Mutating a helical minibinder against thioredoxin-2

The starting design is an 85-residue minibinder that lays two helices and their connecting loop against thioredoxin-2 from Pelobates.

Target sequence: MIEVYDDDELRDKVKQCAGKLCVITFNSVGCGACKQTTKLLEGLSEQMPDVTFIKVDVKKADEFVQKYKISGVPAFMFLIDGVIAECFQGGNTDYLRKTIERLYSQC

Starting design: SRRELQRALRRRFLAAGQRLLEEKADRLSSDEMWFAMRLIAAGFSAYFARKRQSPGLSEEELRRLFEEMRRRMEEALRRFLEEVQ

Predicted complex (target, then binder):
């Protein structure tokens, strides 16, 4: 899984995902639900090398947080060709896995 | 090819919803923004399901299905965005 540390890195990595599924997780330090979902995503990233998984701390992504009005962590955005195909906030790991599997089958 | 057409239509569908959302984004709360983004995603999911149920569509028929479902998604999104004003 790719970790990015500011909005410029995040934007650059998203551009590199053209034509592929891109999964962005917005996390924060000390978030228990983020630990569970990050562990799931790390496992999926090993199984799906053609999907780009990006982790970013919300405190490092102020532009994205303001643009998309992120109000809680973990938050997830799923991009296909740079465009949002799915998104949600919250730490439901079953829903996260099923969402990724569904979108992956669509690619 | 047919696969290239389907990918292009997918991209256009999602982009159309995003453009409409971006026109009103400044006025939305967090909950409203995320609900609107999910309306776009739900519209695409419905389009994809209808397309899969009709595997023998010609390119012209596929474009017509795209336009019908895109219009339904945009109408639902506009209706929601008007309500939050």
């Amino acid at each position: 899984m790719i970790e990015v540390y500011d909005d410029d890195e995040l934007r650059d990595k998203v551009k590199q995902c053209a034509g592929k599924l891109c999964v962005i997780t917005f996390n924060s330090v000390g978030c228990g639900a983020c630990k569970q979902t990050t562990k799931l995503l790390e496992g999926l990233s090993e199984q799906m090398p053609d999907v780009t998984f990006i982790k970013v701390d919300v405190k490092k992504a102020d532009e994205f947080v303001q643009k998309y009005k992120i109000s809680g962590v973990p938050a997830f955005m799923f991009l296909i060709d740079g465009v949002i195909a799915e998104c949600f906030q919250g730490g439901n790991t079953d829903y996260l896995r099923k969402t990724i599997e569904r979108l992956y089958s669509q690619c | 090819s047919r696969r290239e057409l389907q990918r292009a239509l997918r991209r256009r569908f999602l982009a159309a919803g995003q453009r409409l959302l971006e026109e009103k984004a400044d006025r939305l709360s967090s909950d409203e923004m995320w609900f609107a983004m999910r309306l776009i995603a739900a519209g695409f999911s419905a389009y994809f399901a209808r397309k899969r149920q009709s595997p023998g569509l010609s390119e012209e028929e596929l474009r017509r299905l795209f336009e019908e479902m895109r219009r339904r998604m945009e109408e639902a999104l506009r209706r929601f965005l008007e309500e939050v004003q």

On binder helix 1, Arg10 forms a salt bridge with target Asp81, and Leu14 rests on target Val83 and Ala85. Around the loop, the binder hydrogen-bonds to target Lys69. On helix 2, Trp34 covers target strand residues Cys87 to Gln89, while Arg38 pairs with target Glu86 and hydrogen-bonds to the Cys87 backbone. Every structure and outcome here comes from a computer prediction of the interface, not from measurement.

1. Q: What does Q18F+E22D do to the starting design? A: It ranks about the same and is not kept. On helix 1, Phe18 packs against target Ile84, which Gln18 only grazes. Binder position 22 has no lasting contact with either acid.

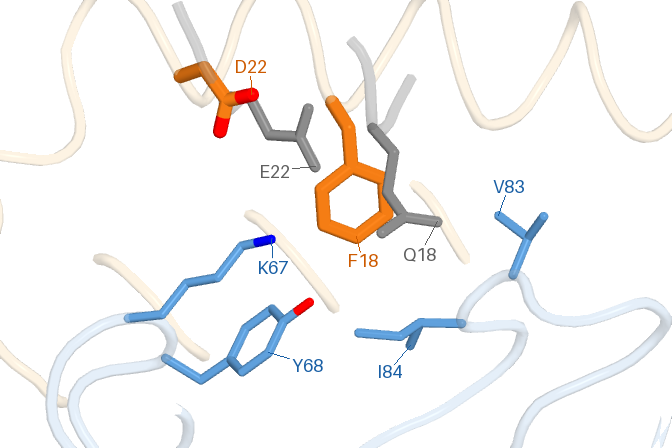
Q18F+E22D with target Lys67, Tyr68, Val83 and Ile84, showing old side chains in gray, new ones in orange and target residues in blue. Throughout, dashed lines are the polar contacts of just the one model drawn; the description keeps to bonds found in a majority of the models.

2. Q: How does E22K+F44Y fare? A: It is predicted to be harmless, but brings no gain. The charge reversal at binder position 22 finds no steady partner, and on helix 2, Tyr44 gives up only a faint touch on target Gln106.

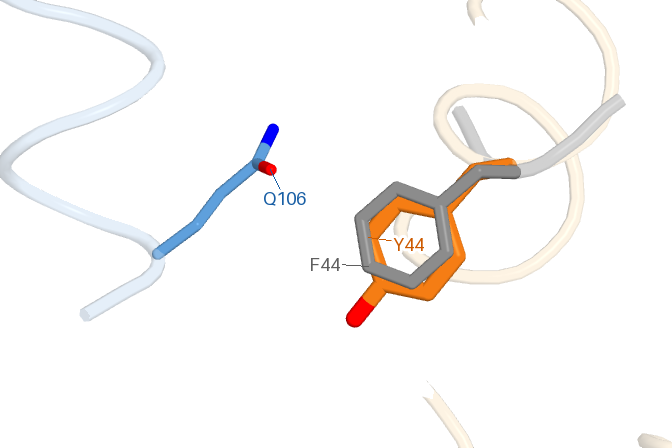
F44Y with target Gln106.

3. Q: What follows from R11Q+M37K? A: It is predicted to destabilize the complex greatly. Binder Gln11 still meets target Asp81. Lys37 keeps the methionine's contact with target Cys87 and bonds to the Tyr68 backbone, but binder Arg38 loses both its links. A charge may be poorly suited to this largely nonpolar patch.

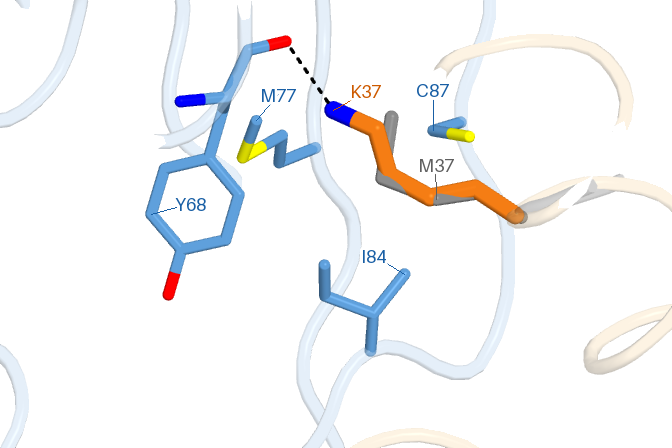
M37K with target Tyr68, Met77, Ile84 and Cys87.

4. Q: Where does D26E+A41Q rank? A: Lower than the start. Binder position 26 skims target Lys69 either way. Gln41 lies against target Glu86 as alanine does, but binder Arg38 loses its salt bridge and backbone bond, suggesting that the longer side chain crowds it.

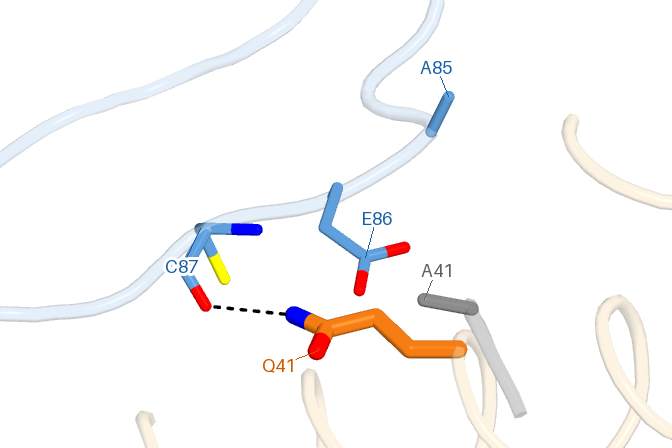
A41Q with target Ala85, Glu86 and Cys87.

5. Q: What about R38P+F48L, both on helix 2? A: The pair is predicted to diminish binding. Pro38 touches target Cys87 but cannot supply arginine's charge or hydrogen bond, and may strain the helix. Leu48 loses phenylalanine's contact with target Gln106, so either mutation could be responsible.

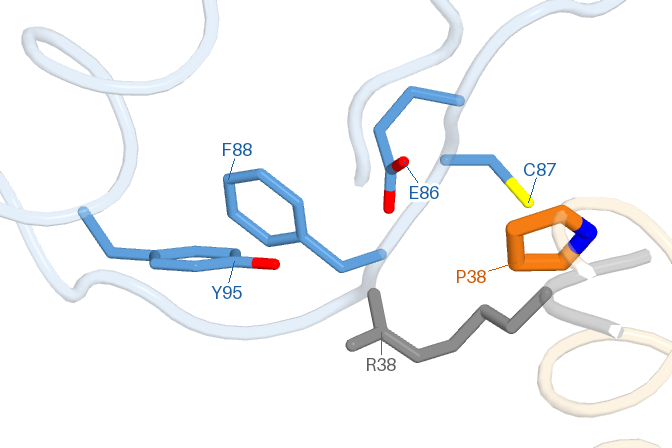
R38P with target Glu86, Cys87, Phe88 and Tyr95.

6. Q: What is the effect of R11K+M33E? A: It is predicted to be harmful. Binder Glu33 gains a salt bridge to target Lys69 but gives up methionine's packing against Tyr68, and binder Lys11 hardly reaches target Asp81. The new charge pair apparently does not repay the lost packing.

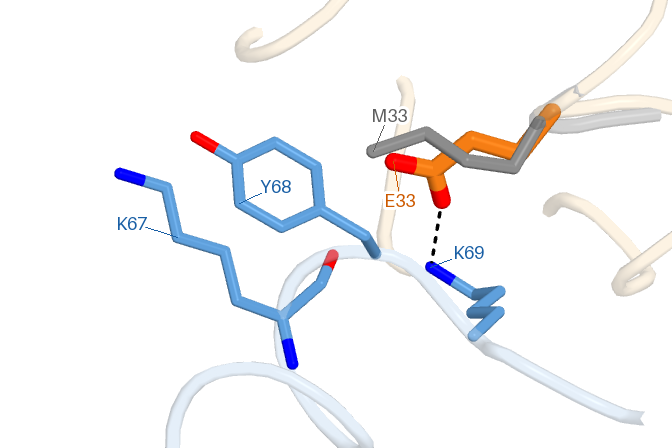
M33E with target Lys67, Tyr68 and Lys69.

7. Q: How does M37F+A41N compare? A: It ranks lower. Binder Phe37 reaches beyond target Cys87 to Tyr68 and Ile84, and binder Asn41 adds a hydrogen bond to target Glu86. Yet binder Arg38 again loses both links, which may outweigh the added contacts.

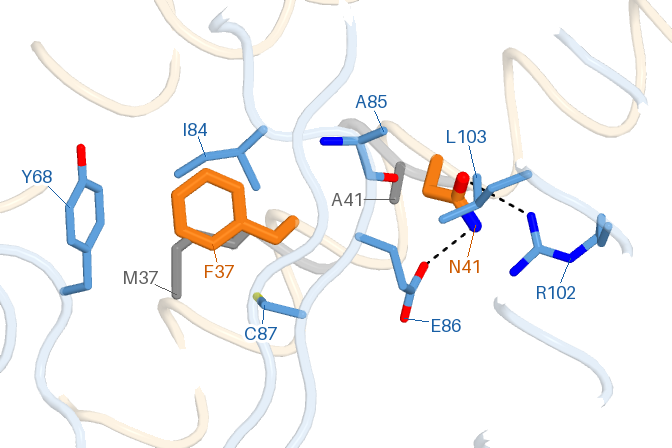
M37F+A41N with target Tyr68, Ile84, Ala85, Glu86, Cys87, Arg102 and Leu103.

8. Q: What happens with Q18V+A41D? A: The design ranks far lower. It cannot be placed reliably on the target, so its contacts are unknown. Since binder Ala41 sits against target Glu86, repulsion between two acids is plausible, though Q18V may contribute.

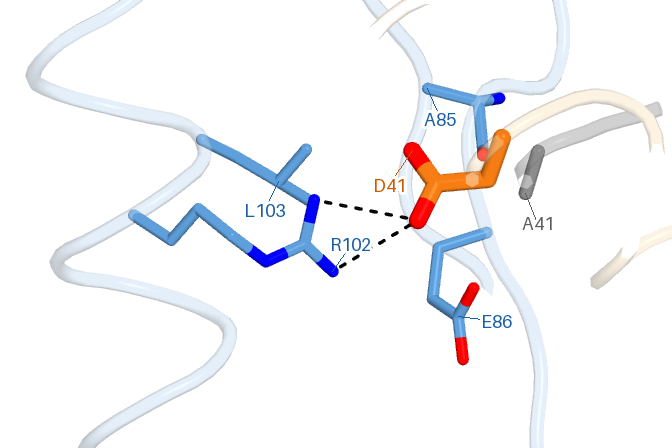
A41D with target Ala85, Glu86, Arg102 and Leu103.

9. Q: What does D26N+L28A do, where helix 1 meets the loop? A: It is predicted to destabilize the complex. Binder position 28 keeps its backbone bond to target Lys69, and Asn26 adds another. Farther off, binder Arg38 loses its links, for reasons the local contacts do not reveal.

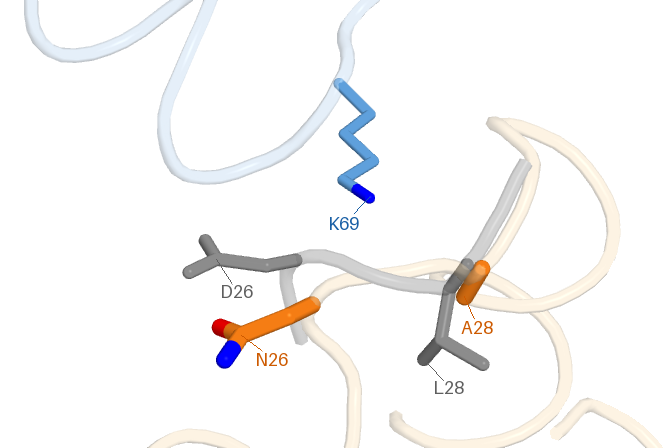
D26N+L28A with target Lys69.

10. Q: How does F44L+F48Y turn out? A: It ranks level with the start, which remains the best design so far. Binder Tyr48 preserves the ring's contact with target Gln106. Position 44 stays marginal, brushing target Ala85 instead of Gln106.

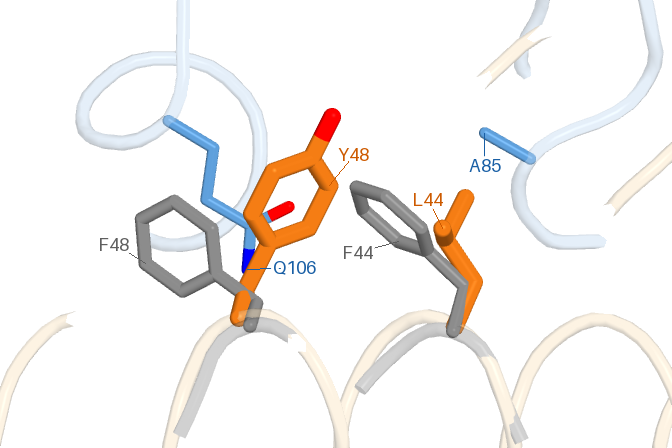
F44L+F48Y with target Ala85 and Gln106.

11. Q: What comes of R11P+W34Y? A: It is predicted to diminish binding. The smaller Tyr34 keeps target Cys87 and Phe88 but loses Gln89 and the bond to the Tyr68 backbone. Binder Arg38 also loses its backbone bond. Pro11 still touches target Asp81, though it may distort helix 1.

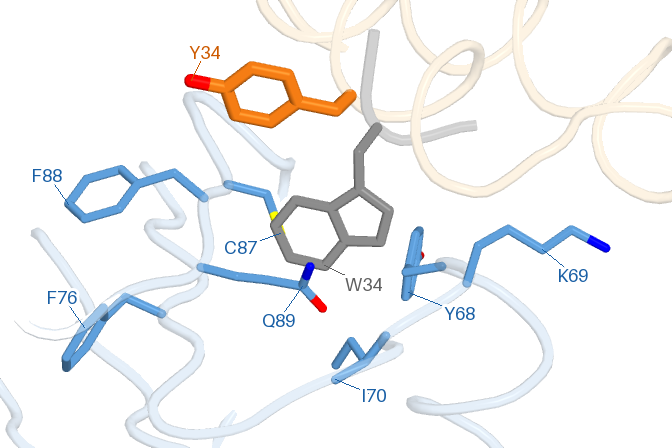
W34Y with target Tyr68, Lys69, Ile70, Phe76, Cys87, Phe88 and Gln89.

12. Q: What about Q18F+F48V? A: It is predicted to boost binding and becomes the best design so far. Binder Phe18 turns glutamine's glancing touch into nonpolar packing against target Val83 and Ile84, while Val48 retains target Gln106. Q18F brings no gain alongside E22D, so it cannot take sole credit.

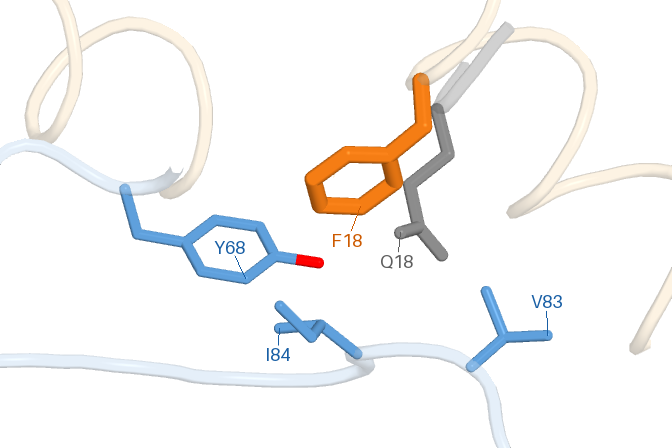
Q18F with target Tyr68, Val83 and Ile84.

13. Q: With those mutations kept, what does A15I+D26E do? A: It is predicted to stabilize the complex, and both mutations carry forward. On helix 1, Ile15 settles against target Val83, which alanine scarcely reaches. Binder position 26 still only skims target Lys69, making the hydrophobic contact the likelier, though unproven, cause.

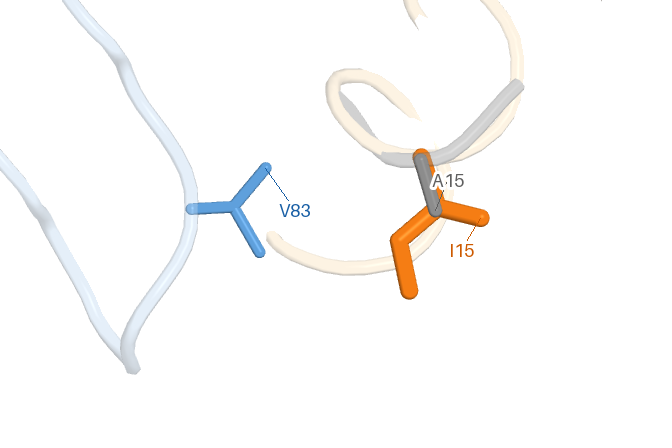
A15I with target Val83.

14. Q: How does R27G+R52E compare with the best design so far? A: It is predicted to be harmless, without improving on it, and is set aside. Binder position 27 has no steady contact before or after, and position 52 only brushes the target helix around Gln106.

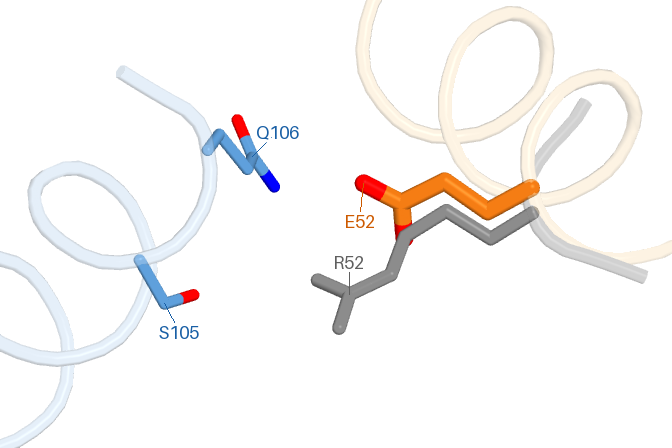
R52E with target Ser105 and Gln106.

15. Q: Where does F44Y+A46R rank? A: Lower. In the best design so far, binder Phe44 now packs against target Ile80 and Ala85. Tyr44 loses both, while position 46 stays off the target. A hydroxyl may be unwelcome once the ring occupies this nonpolar patch, which would explain why design 2 tolerates it.

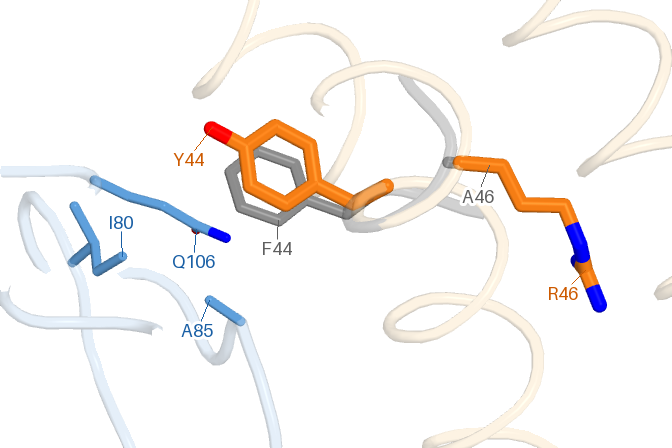
F44Y+A46R with target Ile80, Ala85 and Gln106.

16. Q: What is the effect of R7K+V48I? A: It is predicted to be very harmful. Binder Lys7 loses a faint touch on target Asp81, and Ile48 draws back from target Gln106. Binder Arg10 and Leu14 lose target Ile80 and Ala85, respectively. This suggests a shifted pose, but the contacts do not explain why such conservative mutations cost so much.

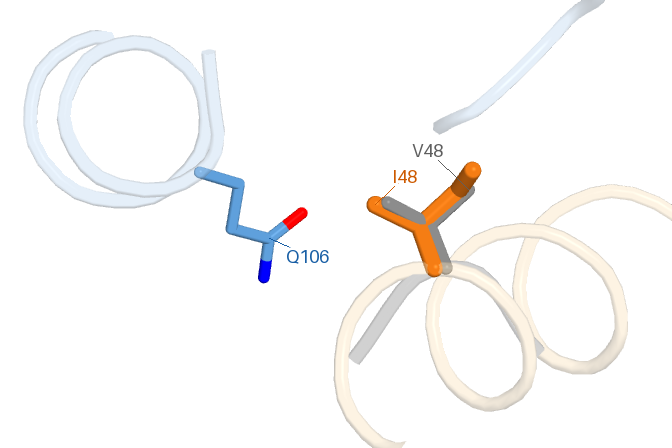
V48I with target Gln106, the old binder overlaid on the new pose.

17. Q: How does W34I+F44Y fare? A: It is predicted to diminish binding sharply. Lacking tryptophan's broad ring and its NH, Ile34 loses target Met77, Cys87 and the backbone bonds to Tyr68 and Lys69. Binder Arg38 and Ala41 lose target Glu86, and Tyr44 again leaves its patch, so both mutations probably contribute.

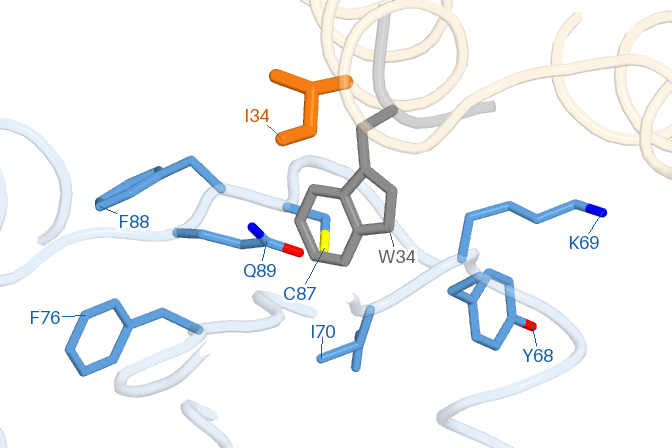
W34I with target Tyr68, Lys69, Ile70, Phe76, Cys87, Phe88 and Gln89.

18. Q: What happens with A41N+S45I? A: The design ranks lower. Binder Asn41 adds bonds to the target backbone at Ala85 and Cys87, and Ile45 leans on target Arg102, which serine only grazes. These gains do not explain the drop, though burying a polar amide may carry a cost.

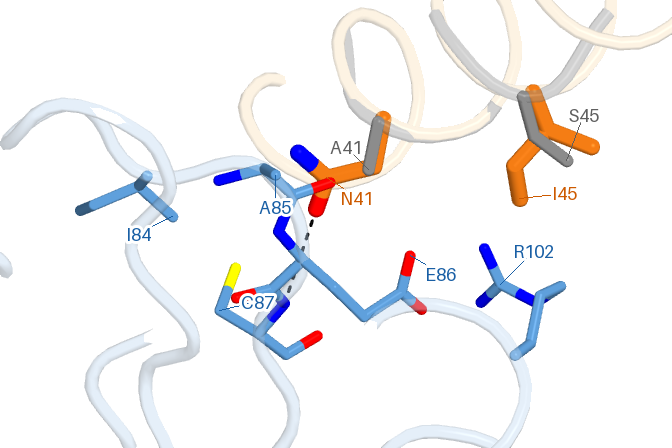
A41N+S45I with target Ile84, Ala85, Glu86, Cys87 and Arg102.

The overall best is design 13, carrying A15I+Q18F+D26E+F48V. It ranks far higher than the start, and its interface is predicted with confidence.

Final design: SRRELQRALRRRFLIAGFRLLEEKAERLSSDEMWFAMRLIAAGFSAYVARKRQSPGLSEEELRRLFEEMRRRMEEALRRFLEEVQ

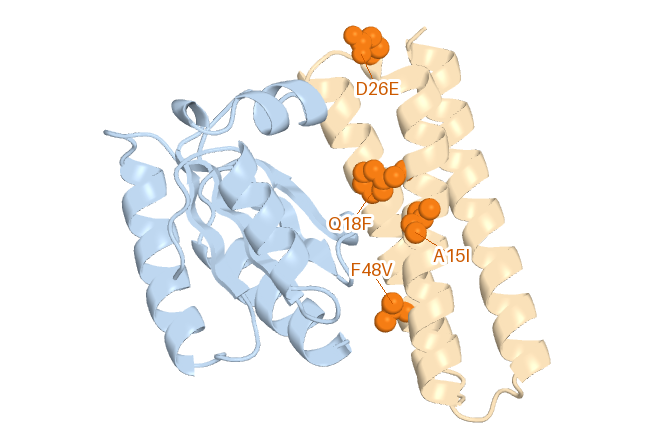
The final complex, with the target pale blue, the binder pale orange and side chains that differ from the start as orange spheres.

What does this target want from a binder? The predictions favor nonpolar cover for target Ile80 and Val83 to Ala85, supplied by binder Leu14, Ile15, Phe18 and Phe44. They favor tryptophan at binder position 34, combining broad packing with backbone hydrogen bonding, and methionines at 33 and 37 against target Tyr68. Binder Arg10 and Arg11 meet target Asp81, Arg38 holds target Glu86 and Cys87, and binder Ser30 and the nearby backbone secure target Lys69. Valine serves at binder position 48, against target Gln106.

Because the mutations come in pairs, individual blame is an inference. Still, the predictions favor keeping alanine at binder position 41, since every design with a larger polar residue there ranks lower. They argue against charges at 33 or 37, smaller side chains at 34, a hydroxyl on a well-packed Phe44, prolines in the helices, and extra contacts gained at the expense of Arg38.